Side-chain edits in a nanobody modelled against a DUF4031 protein

The starting design is a 124-residue nanobody that sits against its target, a DUF4031 domain-containing protein from Gammaproteobacteria, through its CDR2 and CDR3 loops. All structures and binding outcomes here are computed, and none has been measured. Numbering is sequential along each chain and follows no antibody scheme.

Target: MPVYVDNEEIPYRRMKICHMLADTEEELNAMADKIGVARRWHQFPGTVKSHYDICLTKRAHAVRLGAKEIDRHELVALIKSRREAIIQAANAADQCEVGTYPLEEL

Starting design: QVQLVESGGGSVQAGGSLRLSCAASGSISSIYAMAWFRQAPGKGREGVAVIDSDGDTNDAVKGRFTISQDNAKNTLYLQMNSLKPEDTAMYYCAAATDSRFLFPGLYDEFYNYWGQGTQVTVSS

Computed backbone of the complex, before any changes:
């Protein structure tokens, strides 16, 4: 279950928040449910930047459940890798479309 | 310094649509996120949608409002569809120039430039 939490300590009102990401939306939402974080904390859903803003107590809970701790550099690299994977998948689909046989029509 | 001027507000019947615009000028190359917020009378200011410098978006009004920018990134838009009376508010354009916040999101504390607002009134 590859869920990630960064090491940010961003002041927000009376707490400090960090970011929680995962390899899939399903894994992300499942961990949010396990640690009791509501959907209103879900930011950028459906994008490569999809994450939850979580406080440090929830971060500790996620780590106990197997979340991997990452730093900002690793987080930026993860987002870049996700975006590159989407681009490569789109390019592969275009190459397949170019190779479709004209005789298969209608 | 960044200047933001909203336009496109007005009165519309429930179920209708409006498109808000925000013209940005000044040091716009320093902007890393732009957002729409709204404030109804006697309520706190709440985030509506954000777009960051990579073009990724986040919204709070699922499926009804869409944030976008022109290619020069000097005009921000909010397309508002299926409007309801509870959408009645002053709508504000906001910009963030502090890149320490990797994901500025819909928290008004992270935005340091604000327009004067444009009123949207939705009648039933």
């Amino acid at each position: 279950m590859p869920v990630y939490v960064d090491n940010e300590e961003i002041p927000y009102r009376r707490m400090k928040i960090c970011h929680m990401l995962a390899d899939t939306e399903e894994e992300l939402n499942a961990m949010a449910d396990k640690i009791g974080v509501a959907r209103r904390w879900h930011q950028f859903p459906g994008t490569v930047k999809s994450h939850y803003d979580i406080c440090l107590t929830k971060r500790a809970h996620a780590v106990r459940l197997g979340a991997k701790e990452i730093d900002r550099h690793e987080l930026v690299a993860l987002i870049k890798s996700r975006r590159e994977a989407i681009i490569q998948a789109a390019n592969a689909a275009d190459q397949c479309e170019v190779g479709t046989y004209p005789l298969e029509e209608l | 310094q960044v200047q933001l001027v909203e336009s496109g507000g007005g009165s519309v019947q429930a179920g209708g649509s409006l498109r808000l615009s925000c013209a940005a000028s000044g040091s716009i190359s320093s902007i890393y996120a732009m957002a729409w917020f709204r404030q109804a009378p006697g309520k706190g200011r709440e985030g509506v949608a954000v777009i960051d410098s990579d073009g990724d978006t986040n919204d709070a009004v699922k499926g009804r409002f869409t944030i976008s920018q022109d290619n020069a990134k000097n005009t921000l838009y909010l397309q508002m569809n299926s409007l309801k009376p509870e959408d009645t508010a002053m709508y504000y354009c906001a910009a963030a120039t502090d890149s320490r916040f990797l994901f500025p999101g819909l928290y008004d504390e992270f935005y340091n430039y604000w327009g004067q607002g444009t009123q949207v009134t939705v009648s039933s």

In CDR2, Asp52, Asp54 and Asp56 form salt bridges with target Lys49, Asp56 also pairs with target Arg83, and Asn58 lies against target Gln43 and Phe44. In CDR3, Phe103 sits among target His19, Lys49, His51, Leu75 and Ile79, while Tyr107 meets target Tyr12, Trp41 and Asp53. Binder Phe101 and Phe110 rest on target Ile10. Each round edits the best design so far, called the reference, and is compared with it.

Round 1. When Phe101 to Tyr is modelled, the stability of the complex is essentially unaffected. Either ring rests on target Ile10, and the added hydroxyl finds no partner on the target. The starting design remains the reference.

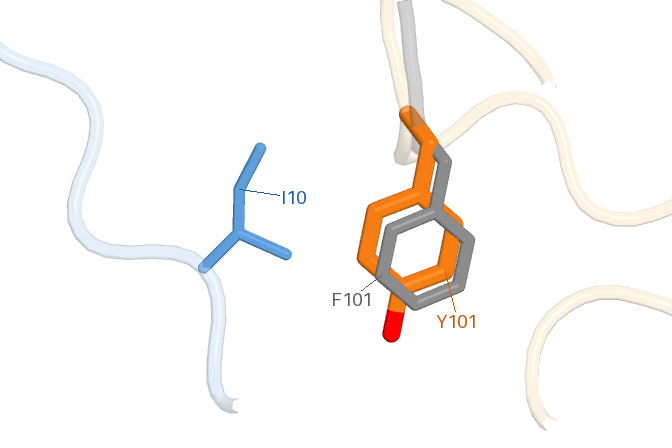
Phe101 to Tyr beside target Ile10, with the old side chain gray, the new one orange and target residues blue. Throughout, dashed lines are the polar contacts of just the one model drawn; the text follows the consensus of the predictions, so the two can differ.

Round 2. Tyr32 to Asn leaves the binder's predicted hold tighter. Neither side chain at this CDR1 position makes lasting contact with the target, although binder Asp52 now lies closely against target Lys49. The effect is presumably indirect, and the edit is carried forward.

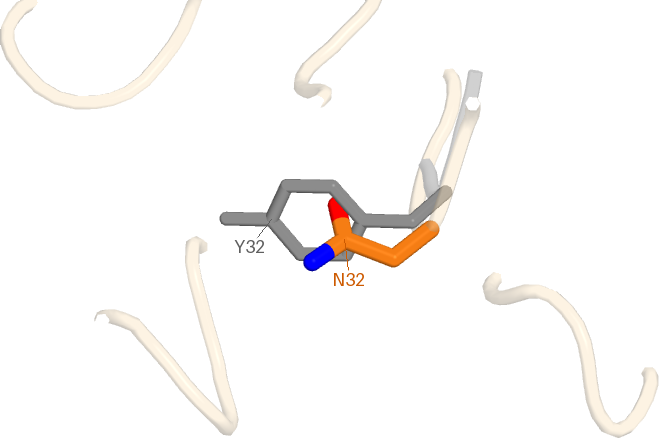
Tyr32 to Asn, with no target residue near enough to be drawn.

Round 3. The binder bearing Asn58 to Gln is predicted to stick better than the reference. The longer amide keeps the same contacts, lying against target Gln43 and Phe44 and hydrogen bonding to Gln43 and the Phe44 backbone. Binder Phe110 also gains contact with target Tyr12. The extra methylene may let the amide reach its partners more comfortably, and Gln58 is kept.

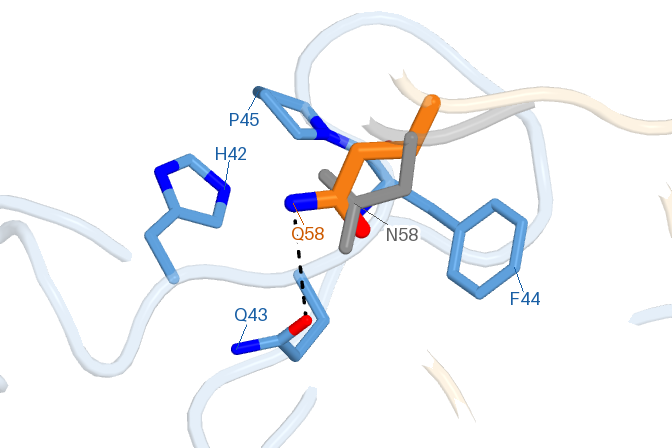
Asn58 to Gln beside target His42, Gln43, Phe44 and Pro45.

Round 4. When Thr57 to Glu and Phe103 to Gln are modelled together, the complex is strongly destabilized. Position 57 only grazes target Phe44 and Thr47 with either side chain. Gln103, however, gives up the whole pocket of target His19, Lys49, His51, Leu75 and Ile79 and merely brushes Phe44, while binder Leu102 takes up contact with the two histidines. Losing the ring is the likelier cause, though this round cannot separate the edits. Both are dropped.

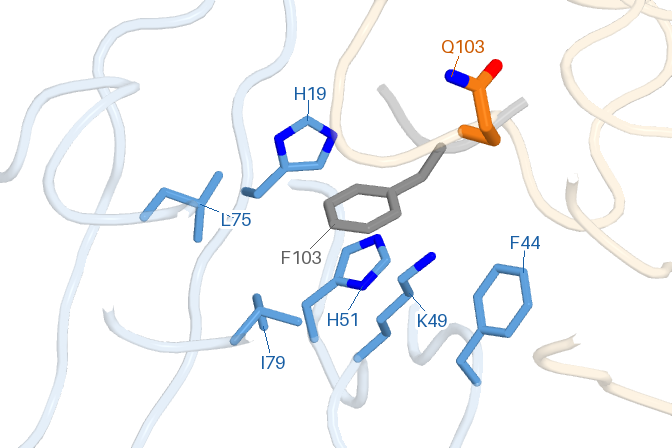
Phe103 to Gln among target His19, Phe44, Lys49, His51, Leu75 and Ile79.

Round 5. Gln58 to Ser leaves the predicted hold about as it was. Serine still touches target Phe44 and bonds to its backbone, but it loses target Gln43, and binder Phe110 parts from target Tyr12. These contacts seem dispensable here. With no gain, Gln58 stays.

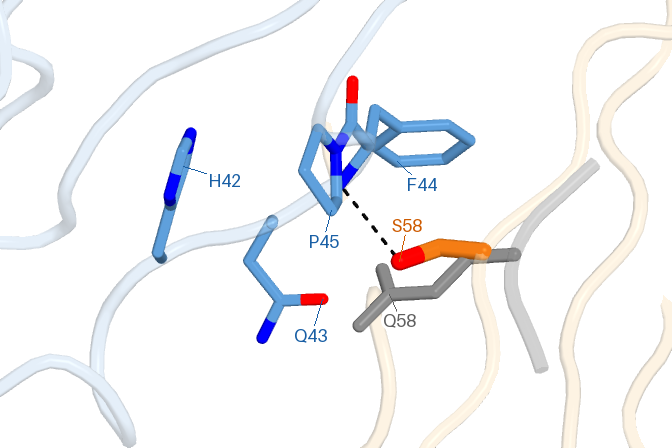
Gln58 to Ser beside target His42, Gln43, Phe44 and Pro45.

Round 6. The binder bearing Gln58 to Arg is expected to stick far worse than the reference. Arginine still bonds to target Gln43 and touches Phe44, but its backbone partner shifts from Phe44 to His42. That modest change hardly explains the loss. A positive charge may be unwelcome on a loop that faces target Lys49 and Arg83. The edit is discarded.

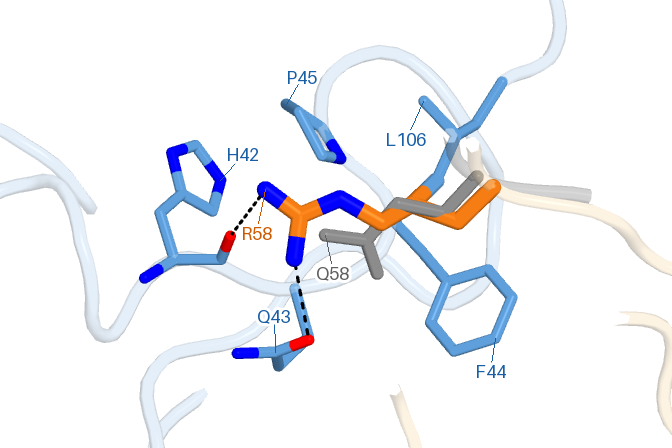
Gln58 to Arg with target His42, Gln43, Phe44, Pro45 and Leu106.

Round 7. When Asp54 to Arg is modelled, the complex becomes much less stable. The salt bridge to target Lys49 disappears, and the new arginine lies against target Arg83. Trading attraction for repulsion between like charges probably accounts for the result, and Asp54 is retained.

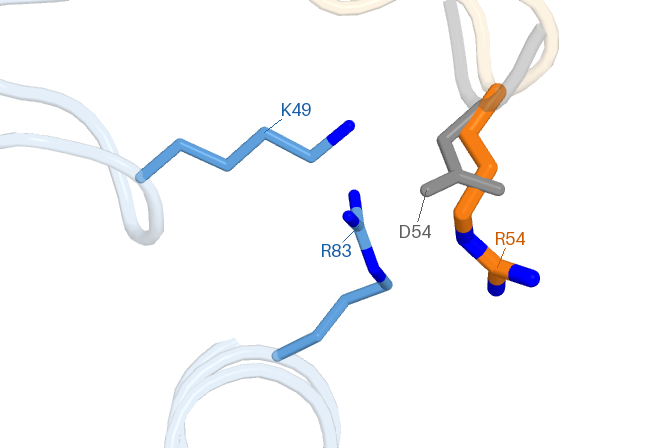
Asp54 to Arg near target Lys49 and Arg83.

Round 8. Thr57 to Ala with Gln58 to Tyr tightens the predicted hold. Ala57 only skims target Phe44. Tyr58 gives up the bond to the Phe44 backbone but keeps the one to Gln43, and its ring spreads across target Gln43, Phe44 and Pro45. Binder Tyr107 loses a hydrogen bond to Gln43. The broader contact is a plausible source of the gain, but neither edit is tested alone. Both enter the reference.

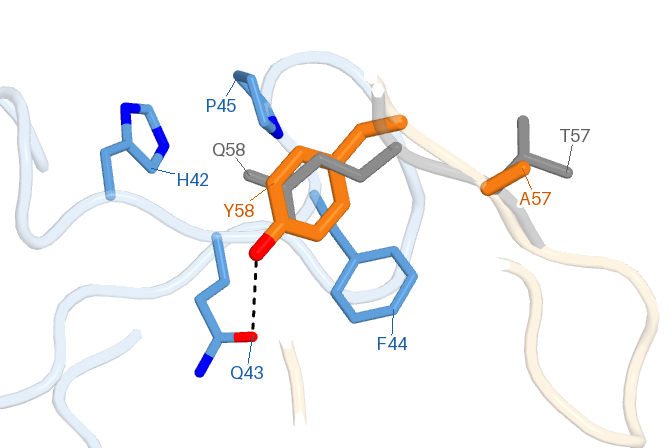
Gln58 to Tyr and Thr57 to Ala beside target His42, Gln43, Phe44 and Pro45.

Round 9. The binder bearing Gly105 to Ser is predicted to stick much less well. Glycine scarcely reaches target Gln43, whereas serine presses against it, and binder Val50 gains contact with target Phe44. A loss despite added contact suggests that CDR3 needs the small size or backbone freedom of glycine here. Gly105 stays.

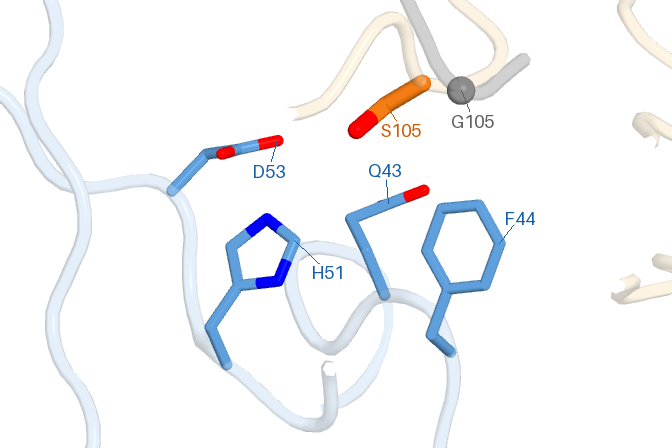
Gly105 to Ser near target Gln43, Phe44, His51 and Asp53.

Round 10. When Leu102 to Ile and Phe103 to Trp are modelled, the complex is greatly destabilized. Leu102 lies against target Arg72 in the reference, but Ile102 meets target His19 instead, and the backbone of binder Arg100 loses its bond to Arg72. Trp103 touches the same pocket residues as phenylalanine. Either the larger ring or the branching of isoleucine close to the backbone could displace the loop. Neither edit is kept.

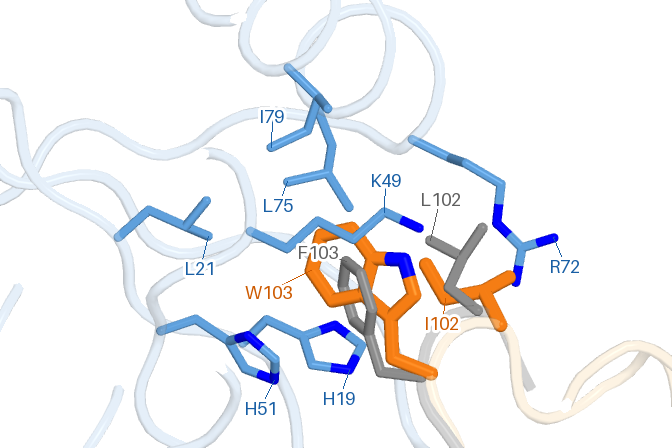
Phe103 to Trp and Leu102 to Ile among target His19, Leu21, Lys49, His51, Arg72, Leu75 and Ile79.

Round 11. Phe103 to Gln, now alone, loosens the predicted hold. Glutamine again abandons the pocket and only brushes target Phe44. Binder Phe101 moves from target Ile10 to Leu75 and Val76, and binder Arg100 loses its backbone bond to target Arg72. A polar amide appears to be a poor substitute for a ring in this partly hydrophobic site, so Phe103 remains.

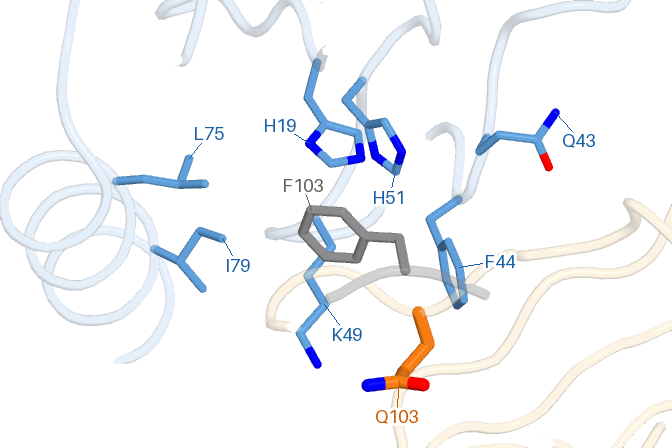
Phe103 to Gln with target His19, Gln43, Phe44, Lys49, His51, Leu75 and Ile79.

Round 12. The binder bearing Leu102 to Tyr is expected to stick far worse than the reference. The side chain leaves target Arg72 for Leu75, Val76 and Ile79 on the same helix. Since binder Phe103 also uses Leu75 and Ile79, a second ring may crowd this surface, though the contacts do not settle the matter. The edit is set aside.

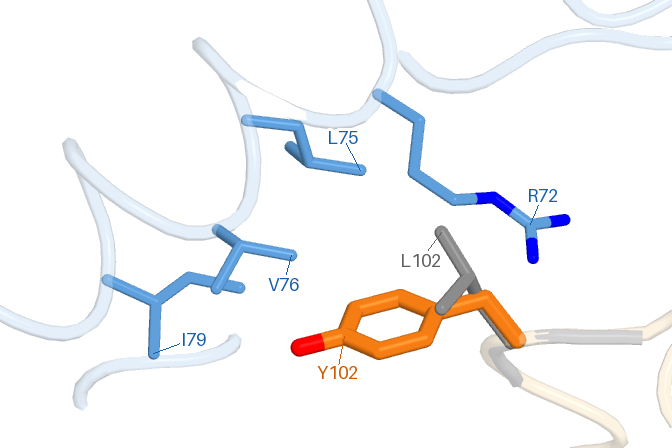
Leu102 to Tyr against target Arg72, Leu75, Val76 and Ile79.

Round 13. When Arg100 to Phe and Phe103 to Leu are modelled, the complex loses much of its stability. Position 100 exchanges its backbone bond to target Arg72 for contact with target Ile10 and Pro11. Leu103 keeps target His19, Lys49 and His51 but no longer reaches Leu75 or Ile79. Both edits thus loosen ties to the same helix, and either could be responsible. The reference stands.

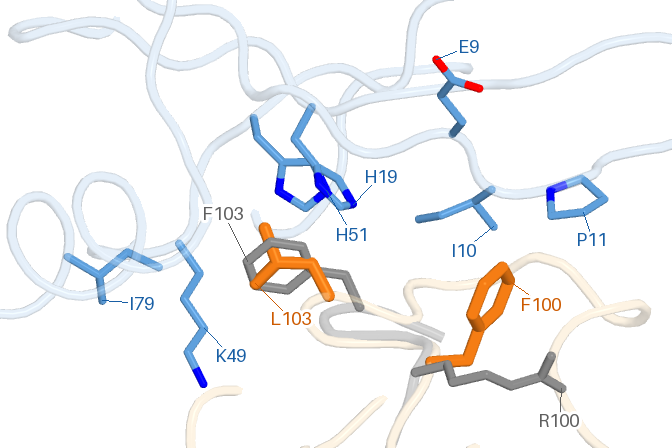
Phe103 to Leu and Arg100 to Phe with target Glu9, Ile10, Pro11, His19, Lys49, His51 and Ile79.

Round 14. Phe101 to Leu with Leu102 to Tyr leaves the predicted hold far looser. Leu101 still rests on target Ile10, while Tyr102 again trades target Arg72 for Leu75, Val76 and Ile79. Tyr102 alone gives a large loss in round 12, so little can be concluded about Leu101. Both are dropped.

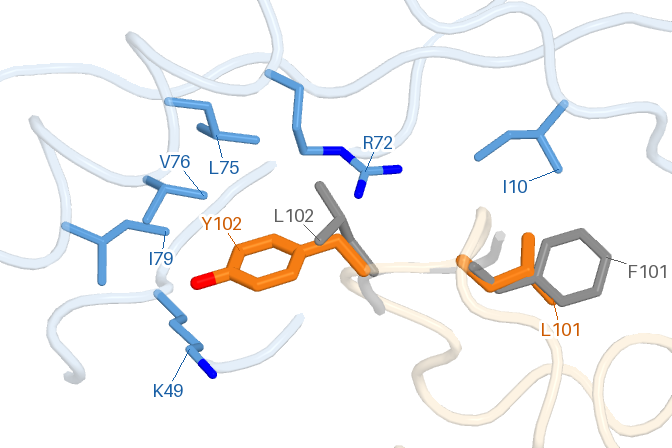
Leu102 to Tyr and Phe101 to Leu with target Ile10, Lys49, Arg72, Leu75, Val76 and Ile79.

Round 15. The binder bearing Gly105 to His is predicted to stick much more weakly. Where glycine only grazes target Gln43, histidine touches target His19 and hydrogen bonds to Asp53, while binder Asp54 loses close contact with target Lys49. As with serine, new contacts bring no benefit, which again suggests that a side chain here disturbs the fit. Glycine is retained.

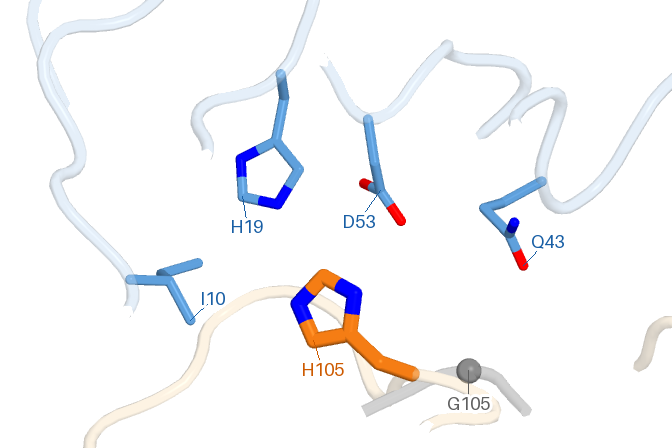
Gly105 to His near target Ile10, His19, Gln43 and Asp53.

Round 16. When Phe103 to Leu is modelled alone, the complex is strongly destabilized. Leucine holds target His19, Lys49 and His51 but misses Leu75 and Ile79, and a new backbone bond from binder Leu106 to target Gln43 does not compensate. This edit could by itself explain round 13. Hydrophobicity seems insufficient without the reach and flat shape of the ring, and Phe103 stays.

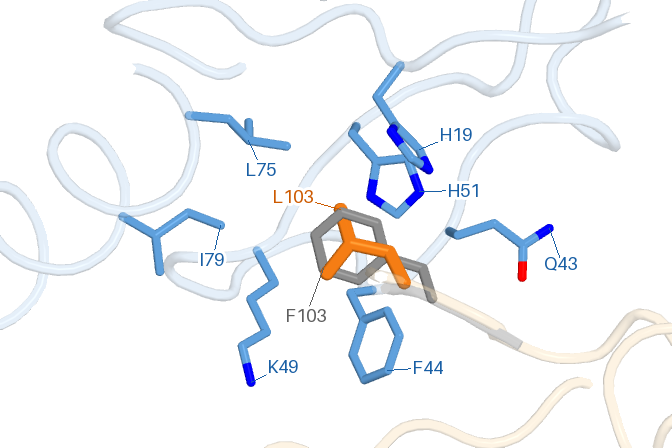
Phe103 to Leu among target His19, Gln43, Phe44, Lys49, His51, Leu75 and Ile79.

Round 17. Phe101 to Tyr, made on the current reference, leaves the predicted hold tighter. The ring still rests on target Ile10, and binder Arg100 loses its backbone bond to target Arg72, so the contacts do not explain the gain. The same edit is neutral in round 1, which suggests that its value depends on the changes since made at positions 32, 57 and 58. Tyr101 is kept.

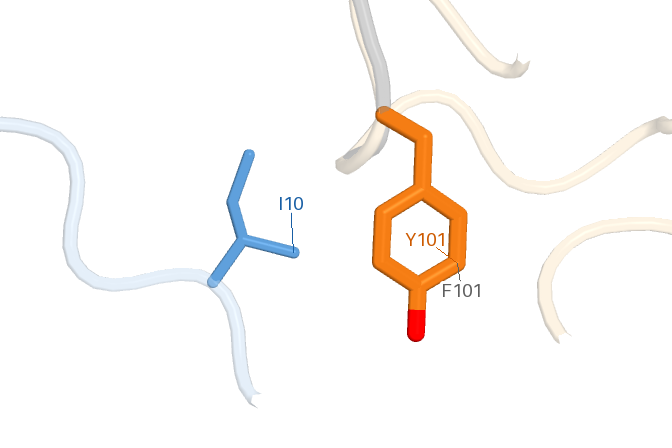
Phe101 to Tyr beside target Ile10.

The best design overall is that of round 17, which carries Tyr32 to Asn, Thr57 to Ala, Asn58 to Tyr and Phe101 to Tyr. It is predicted to bind far better than the start, and its interface is modelled with confidence. The backbone of binder Ser99 now bonds to target Arg72, and binder Glu109 forms a salt bridge with target Arg13.

Final design: QVQLVESGGGSVQAGGSLRLSCAASGSISSINAMAWFRQAPGKGREGVAVIDSDGDAYDAVKGRFTISQDNAKNTLYLQMNSLKPEDTAMYYCAAATDSRYLFPGLYDEFYNYWGQGTQVTVSS

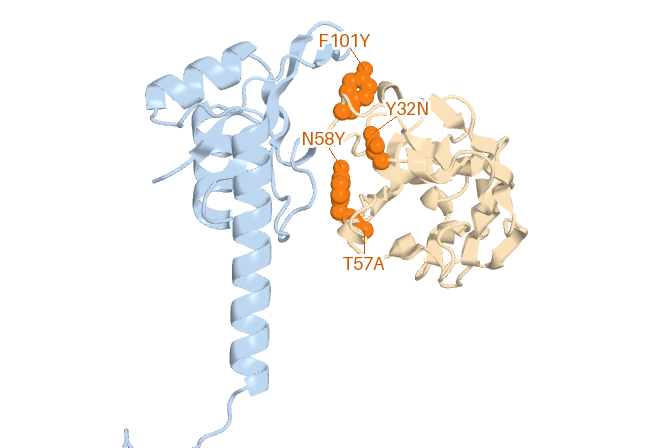
The final complex, with the target pale blue, the binder pale orange and the side chains that differ from the start as orange spheres.

Against this target, the predictions favor phenylalanine at binder position 103, spanning the pocket from target His19, Lys49 and His51 to Leu75 and Ile79. They favor leucine beside it at 102, glycine at 105, and acidic CDR2 residues facing target Lys49 and Arg83, although only Asp54 is tested among these acids. Position 58 accepts several uncharged polar side chains along target Gln43 and Phe44, with tyrosine, accompanied by Ala57, in the best design. That design also has tyrosine at 101 over target Ile10 and asparagine at 32, away from the interface. Binder Tyr107, Glu109 and Phe110 cover the surface around target Tyr12 but are never varied. The predictions argue against arginine at 54 or 58, glutamine or leucine at 103, tyrosine at 102, and serine or histidine at 105, even where these create new contacts.